Substitutions in a minibinder against a Bradyrhizobium DUF4440 protein

The target was a DUF4440 domain-containing protein from Bradyrhizobium.

Target sequence: MTLVSPVRAQDLKSEVEKIGAAYTDCIAKHDGACVASLYSKDGIQVNVVGVVETDLKAAYEANFKAGEDGIAVKVNYAQPLGNDMAMAAGDVDVTFNVEPKLRPLFWSAVYVKEGGQWKIRMLTAGIKPPPPKEAMADKK

Starting minibinder sequence: MIETYEKLIKALDEAEAAKSDEEFDRIYDKLVELAEELDEGKEALLRMLEFIDANRHSPAKPIPFMNVKRFVERLKAAEEAR

Modelled complex:
């Protein structure tokens, strides 16, 4: 067969969003093993200070102990890298149970297929640049 | 060195809670002095402290503090093990 259809970007973005929803649910449950199960076997998380976390259950459990309570994930970009790999990036607002409650970050990730399922191979988080200065408030 | 790690964790909490730039600067100087005492992880910690400083007014500020405290806890645990 001379025609090979690549994974479509719209189908991939939907798969990335499903992973994001599952991730959000695991965070809401404060379940580190749940979060870790969304990663591939050799998956890693790179935190905002550049430390590579490989014991993912322990890393997420530590975040919950520090007050992490929930997240809201937005996928801004998703691209297949062939049939079995993908990359994505977006925004995430992390909610904590202590002030400041809302902590905006950006994220990027690489995904692999394991046993027919998309898994997170690497997730990197970063601190967003500050927002632009406020424009003049609406006049009447 | 266990005492130094414990002082670092306490000072990180104090820096996170600082109410003014002047208070933060004083505690930051203490953090740097404590980091300079380390044999293992000194260079990495000093760079992480610079990142904390650069982001002291970020709404995401508590996340670098959480990650750095975890890094210090791992150094302490490694020293306690052998």
């Amino acid at each position: 067969m001379t025609l090979v259809s690549p994974v479509r970007a719209q189908d991939l973005k939907s798969e990335v969003e499903k992973i994001g929803a599952a991730y959000t649910d695991c965070i809401a449950k404060h379940d580190g093993a749940c979060v870790a199960s969304l990663y591939s076997k050799d998956g890693i998380q790179v935190n905002v200070v550049g430390v590579v976390e490989t014991d993912l259950k322990a890393a997420y459990e530590a975040n919950f102990k520090a007050g992490e309570d929930g997240i809201a994930v937005k996928v801004n970009y998703a691209q297949p890298l062939g049939n079995d790999m993908a990359m994505a990036a977006g925004d995430v607002d992390v909610t904590f149970n202590v002030e400041p409650k809302l902590r905006p970050l950006f994220w990027s990730a690489v995904y692999v297929k394991e046993g027919g399922q998309w898994k997170i191979r690497m997730l990197t988080a970063g601190i967003k640049p500050p927002p632009p200065k406020e424009a003049m408030a609406d006049k009447k | 060195m266990i005492e130094t790690y414990e002082k670092l964790i306490k000072a990180l909490d104090e820096a996170e809670a600082a109410k003014s730039d002047e208070e933060f600067d004083r505690i930051y100087d203490k953090l740097v002095e404590l980091a300079e005492e380390l044999d293992e992880g000194k260079e990495a910690l000093l760079r992480m402290l610079e990142f904390i400083d650069a982001n002291r007014h970020s709404p995401a500020k508590p996340i670098p503090f959480m990650n750095v405290k975890r890094f210090v806890e791992r150094l302490k645990a490694a020293e306690e093990a052998r």

Binding was never measured, and all structures and outcomes described here were computed predictions.

Mutant 1. M66A was made in the starting design, which served as the first parent. Met66, in helix 4 of the binder, had rested against Asn63, Ala66 and Phe96 of the target. Predicted binding strength for the M66A variant seemed level with the parent. The new alanine only grazed the target's Ala66 and no longer reached the other residues. This suggested that the methionine, despite its place in the interface, contributed little on balance. The substitution was not kept.

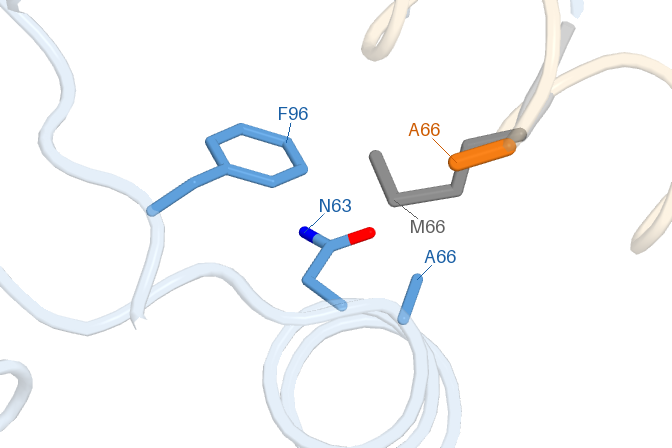
Close-up of M66A, with the old binder side chain in gray, the new one in orange, and target residues Asn63, Ala66 and Phe96 in blue. Only one of the repeated predictions is pictured each time, with dashes for its possible hydrogen bonds; only those that persist from model to model count as bonds in the text.

Mutant 2. P64A replaced a proline in binder helix 4 that had lain against the target's Val48 and Ile127. The mutant registered a rise in predicted affinity and became the parent. Ala64 made only light contact with target Val48, Val49 and Ile127. Further along the helix, binder Arg70 gained a hydrogen bond to target Asn63 and stopped packing against target Glu53, Ala59 and Ala62. Proline lacks the backbone amide hydrogen used in helical hydrogen bonding, whereas alanine favors a helix, so the gain may have come from a better formed or better seated helix 4.

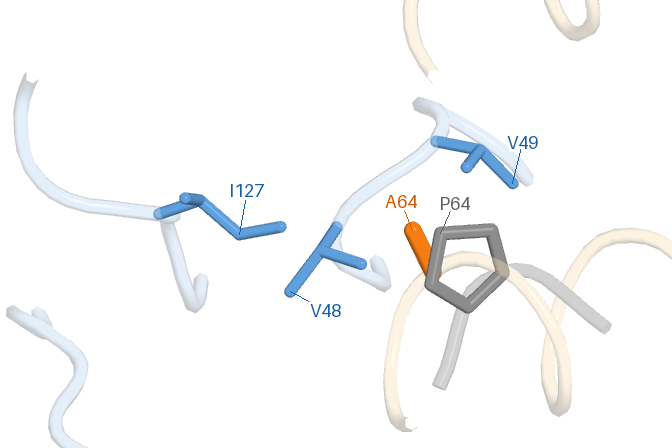
Close-up of P64A with target residues Val48, Val49 and Ile127.

Mutant 3. N67Y changed a helix 4 asparagine that had packed against the target's Asn47 and Val49 and formed a hydrogen bond to the backbone of its Val48. With N67Y on the binder, predicted binding went up relative to the parent, and the substitution was carried forward alongside P64A. Tyr67 gave up the backbone bond, but lay across target Asn47, Val48 and Val49 and hydrogen-bonded to target Asn63. The ring probably covered the nonpolar valine loop better than a small amide could, while carrying its hydroxyl out to a polar partner. Elsewhere, binder Phe51 gained contact with target Val48, binder Arg70 returned to target Ala62, and the backbone of binder Pro59 formed a hydrogen bond with target Arg103. Binder Pro62 and Val68 lost their respective contacts with target Pro100 and Val49.

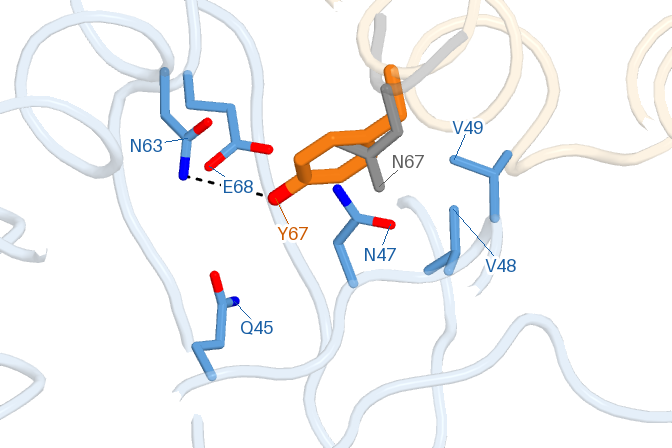
Close-up of N67Y with target residues Gln45, Asn47, Val48, Val49, Asn63 and Glu68.

Mutant 4. K61V replaced a lysine in binder helix 4 that had made no lasting contact with the target. Predicted binding strength for the K61V variant appeared higher than for the parent, so the substitution joined P64A and N67Y in a new parent. Val61 itself only brushed target Ile127. Its binder neighbor Ala60 gained packing against target Arg103 and Pro104, while binder Phe51 lost its contact with target Val48 and binder Pro59 its hydrogen bond to target Arg103. The valine's own contact hardly explained the result. Exchanging a long, charged side chain for a compact nonpolar one may have let the beginning of the helix settle against the target.

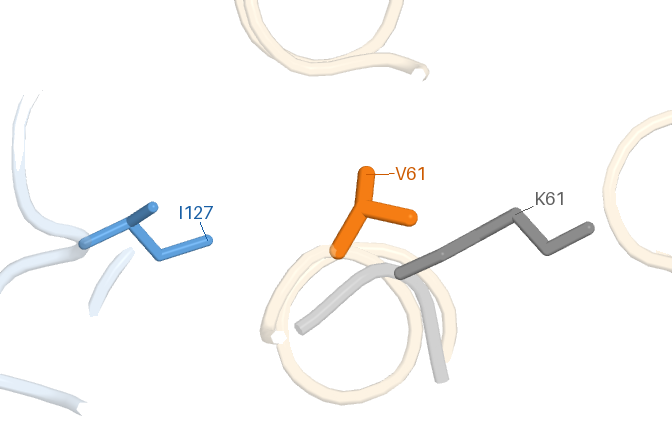
Close-up of K61V with target residue Ile127.

Mutant 5. P62W put tryptophan in place of a helix 4 proline that had leaned on the target's Arg103. Predicted affinity for this mutant was down, and the parent was retained. Trp62 still met Arg103 and also reached target Phe96 and Val98, so a wider set of contacts did not mean a better design. The bulky indole may have been awkward to accommodate, or the rigid proline may have helped shape the first turn of the helix, where prolines are often well tolerated.

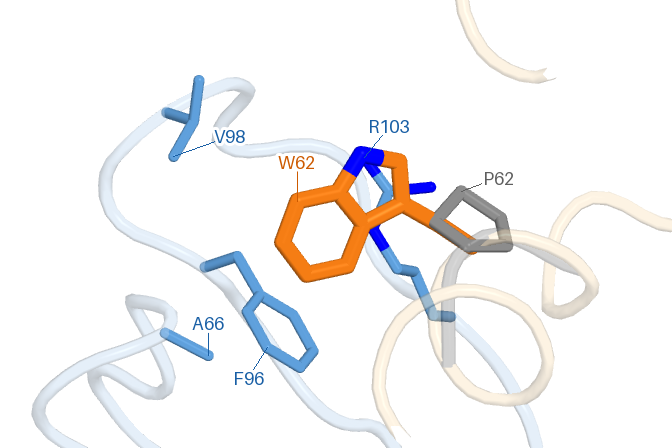
Close-up of P62W with target residues Ala66, Phe96, Val98 and Arg103.

Mutant 6. A54M lengthened a side chain in binder helix 3, where the alanine had only just reached the target's Pro130. A54M left predicted binding flat against the parent and was not adopted. Met54 found no consistent partner on the target. The position probably lay at the rim of the interface, where a longer nonpolar side chain had little to bury itself against.

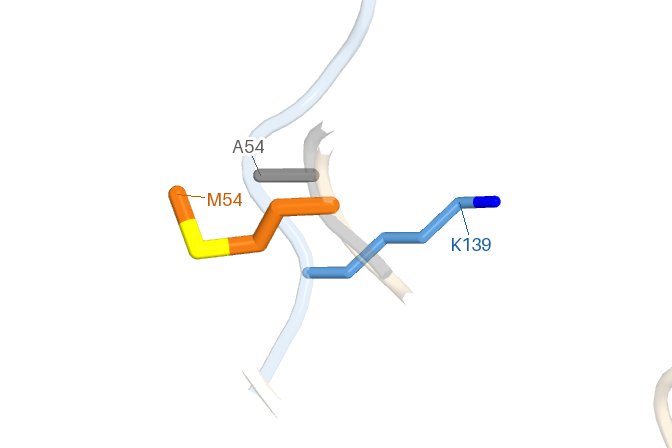
Close-up of A54M with target residue Lys139.

Mutant 7. I63L exchanged an isoleucine in binder helix 4 for its isomer. Ile63 had sat among the target's Val48, Val94, Phe96, Arg103 and Leu105. Computed binding strength for the I63L variant seemed about equal to that of the parent, which stayed in place. Leu63 kept target Val94, Phe96 and Leu105 but no longer packed against Val48 or Arg103, and the backbone of binder Pro59 regained its hydrogen bond to target Arg103. This largely hydrophobic patch apparently did not demand a particular branching pattern.

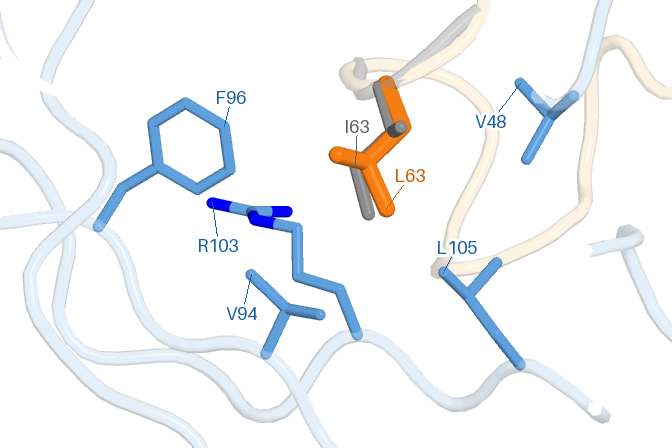
Close-up of I63L with target residues Val48, Val94, Phe96, Arg103 and Leu105.

Mutant 8. R74E reversed the charge of a helix 4 arginine that had formed a salt bridge with the target's Glu53. The mutant showed a drop in predicted affinity and was set aside. Glu74 placed a negative charge close to that same target glutamate. The likely cause was the exchange of an attraction for a repulsion, although this substitution could not separate the cost of losing the bridge from the cost of bringing like charges together.

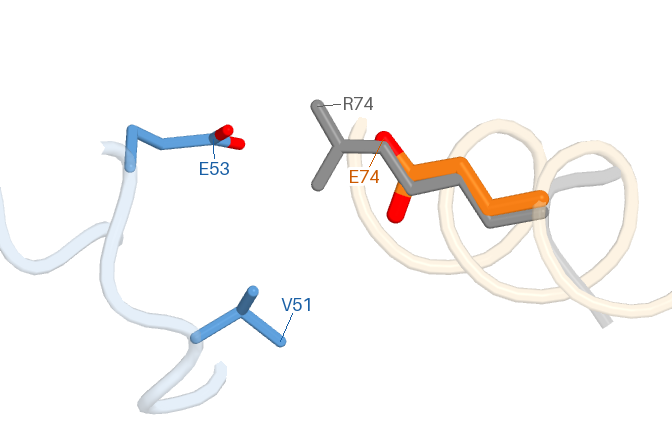
Close-up of R74E with target residues Val51 and Glu53.

Mutant 9. D29E added a methylene group to an acidic side chain in binder helix 2, where Asp29 had no regular contact with the target. With D29E on the binder, modelled binding was essentially unchanged, and the parent was kept. Glu29 did not engage the target either. A substitution that preserved the charge and lay outside the interface presumably gave the target little to respond to.

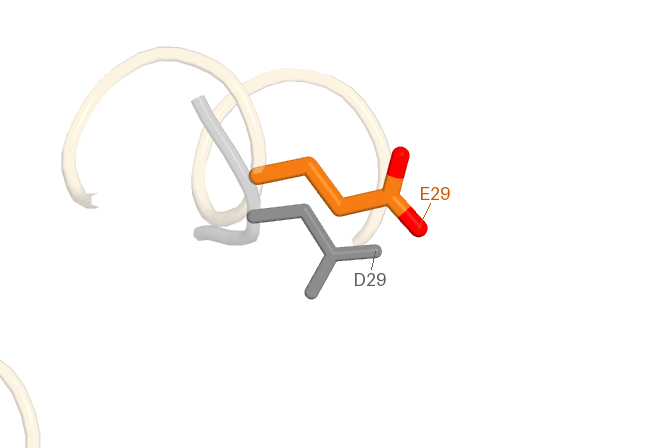
Close-up of D29E, with no target residue near enough to be drawn.

Mutant 10. E37K turned an acidic residue of binder helix 2 into a basic one. Glu37 had formed no persistent contact with the target. Predicted binding strength for the E37K variant looked level with the parent, and the substitution was dropped. Lys37 likewise had no target partner. In contrast to binder position 74, this site was not paired with a charge across the interface, which probably explained why the reversal mattered so little.

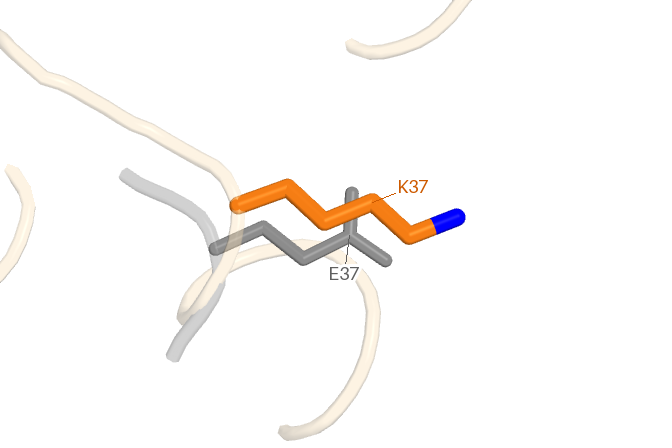
Close-up of E37K, with no target residue within drawing range.

Mutant 11. A54R placed a long, positively charged side chain at the helix 3 alanine that had lightly touched the target's Pro130. Predicted affinity for the mutant came out flat, and the parent kept its alanine. Arg54 made the same kind of glancing contact with Pro130. Since alanine, methionine and arginine all fared alike, the position seemed too peripheral for size or charge to count.

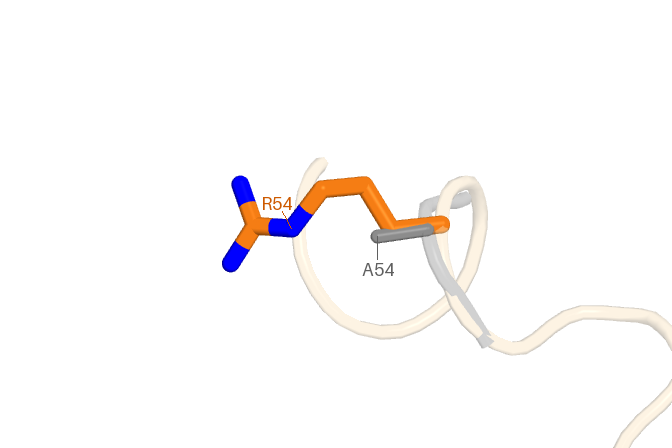
Close-up of A54R, with no target residue close enough to appear.

Mutant 12. R70H replaced a helix 4 arginine that had packed against the target's Ala62 and hydrogen-bonded to its Asn63 and to the backbone of its Ala59. R70H on the binder held predicted binding near that of the parent and was not carried forward. His70 kept the contact with Ala62 and the bond to Asn63 but lost the backbone bond, while binder Tyr67 gained packing against target Asn63. A shorter polar side chain appeared sufficient here, either because the backbone bond was worth little or because the new packing made up for it.

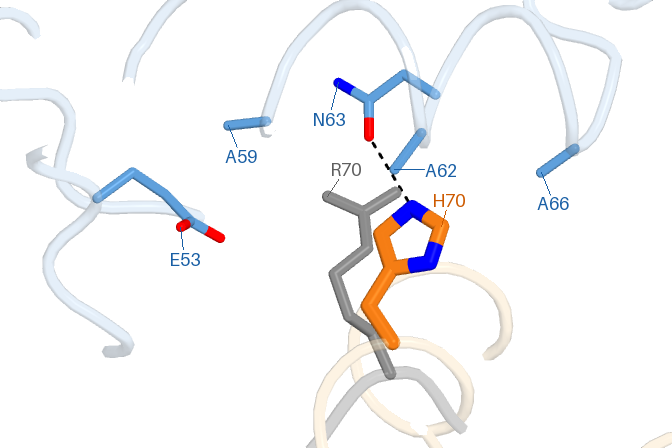
Close-up of R70H with target residues Glu53, Ala59, Ala62, Asn63 and Ala66.

Mutant 13. M66F introduced an aromatic ring at the helix 4 methionine that had rested against the target's Asn63, Ala66 and Phe96. Predicted binding strength for the M66F variant was far lower than for the parent, and the methionine stayed. Phe66 touched the same target residues, and binder Val68 regained contact with target Val49, so the contacts alone did not account for the large loss. Alanine had been tolerated here, albeit in the starting design. Together, these results suggested a space that could accept a small or flexible side chain but was poorly shaped for a broad, rigid ring.

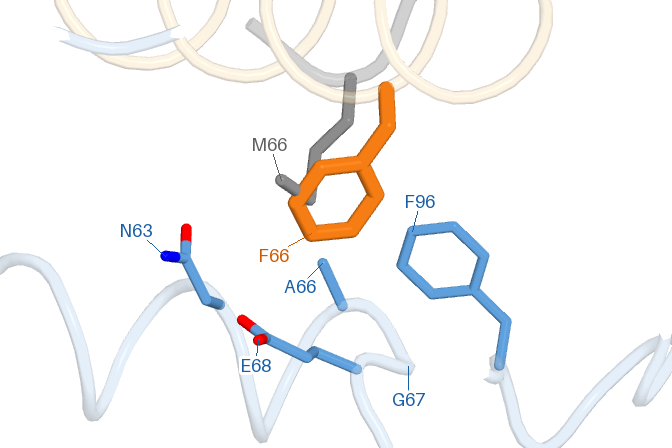
Close-up of M66F with target residues Asn63, Ala66, Gly67, Glu68 and Phe96.

Mutant 14. F51M replaced a phenylalanine in binder helix 3 that had covered the target's Val49 and Ile127. The mutant registered no clear change in predicted affinity, so the parent stood. Met51 held on to Val49 but not Ile127. Binder Asn55 came into contact with target Ile127 instead, and binder Tyr67 added packing against target Asn63. A flexible hydrophobic residue seemed able to stand in for the ring, perhaps helped by these nearby adjustments.

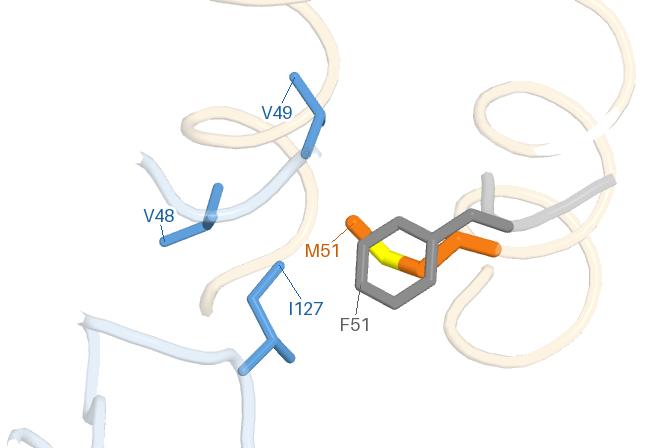
Close-up of F51M with target residues Val48, Val49 and Ile127.

Mutant 15. E16K reversed a charge in binder helix 1, where Glu16 had no sustained contact with the target. With E16K on the binder, expected binding stayed flat relative to the parent, and the substitution was not retained. Lys16 also remained out of the interface, the probable reason for the neutral result. The hydrogen bond between the backbone of binder Pro59 and target Arg103 reappeared, but it had come and gone in other mutants without tracking their outcomes.

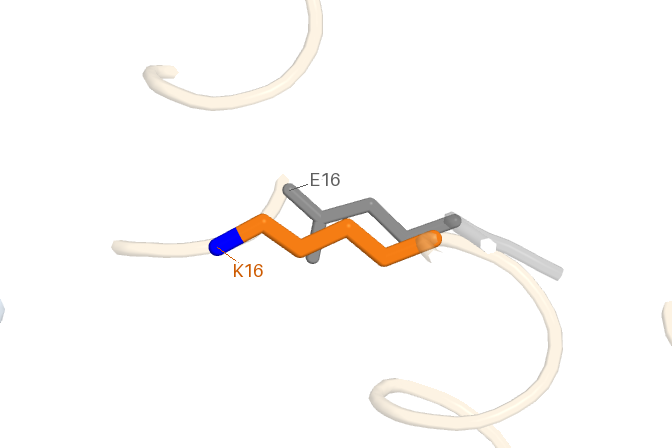
Close-up of E16K, with no target residue near enough to be shown.

Mutant 16. I63T put a smaller, partly polar residue at the helix 4 isoleucine that had nestled among the target's Val48, Val94, Phe96, Arg103 and Leu105. Predicted binding strength for the I63T variant seemed on a par with the parent, which was left unchanged. Of those partners, Thr63 retained only Val48, while binder Pro62 recovered its contact with target Pro100. The contacts did not explain why so much packing could be given up at no evident cost. Taken with I63L, the result implied that filling this patch mattered less than its appearance suggested.

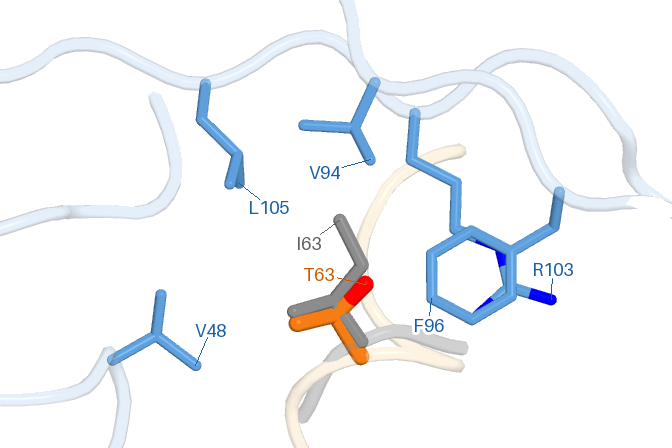
Close-up of I63T with target residues Val48, Val94, Phe96, Arg103 and Leu105.

The best design overall carried P64A, N67Y and K61V. It was predicted to bind far better than the starting design, and its interface was modelled with confidence.

Final minibinder sequence: MIETYEKLIKALDEAEAAKSDEEFDRIYDKLVELAEELDEGKEALLRMLEFIDANRHSPAVPIAFMYVKRFVERLKAAEEAR

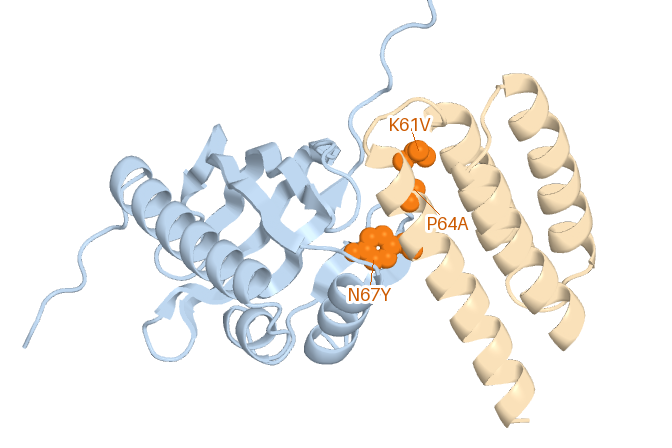
The whole final complex, with the target in pale blue, the binder in pale orange, and the side chains that differ from the start as orange spheres.

The predictions favored a binder that met this target mainly through helix 4, with Met48 and Phe51 of helix 3 adding nonpolar cover over the target's Val49. At binder position 67 they preferred tyrosine to asparagine, with its ring on the target's Asn47 to Val49 stretch and a hydrogen bond to target Asn63. Near the target's Ile127, they preferred alanine to proline at binder position 64 and valine to lysine at 61, although neither new residue made much direct contact. They also favored keeping binder Pro62 against target Arg103, and the positive charge of binder Arg74 opposite target Glu53.

Other binder positions in the interface allowed some choice: isoleucine, leucine or threonine at 63, methionine or (in the starting design) alanine at 66, phenylalanine or methionine at 51, and at 70 an arginine or histidine able to hydrogen-bond to target Asn63. The substitutions tried at binder positions 16, 29, 37 and 54, outside the interface or at its edge, brought no predicted benefit. The predictions argued against tryptophan at binder position 62, against a negative charge at 74 and, most strongly, against phenylalanine at 66.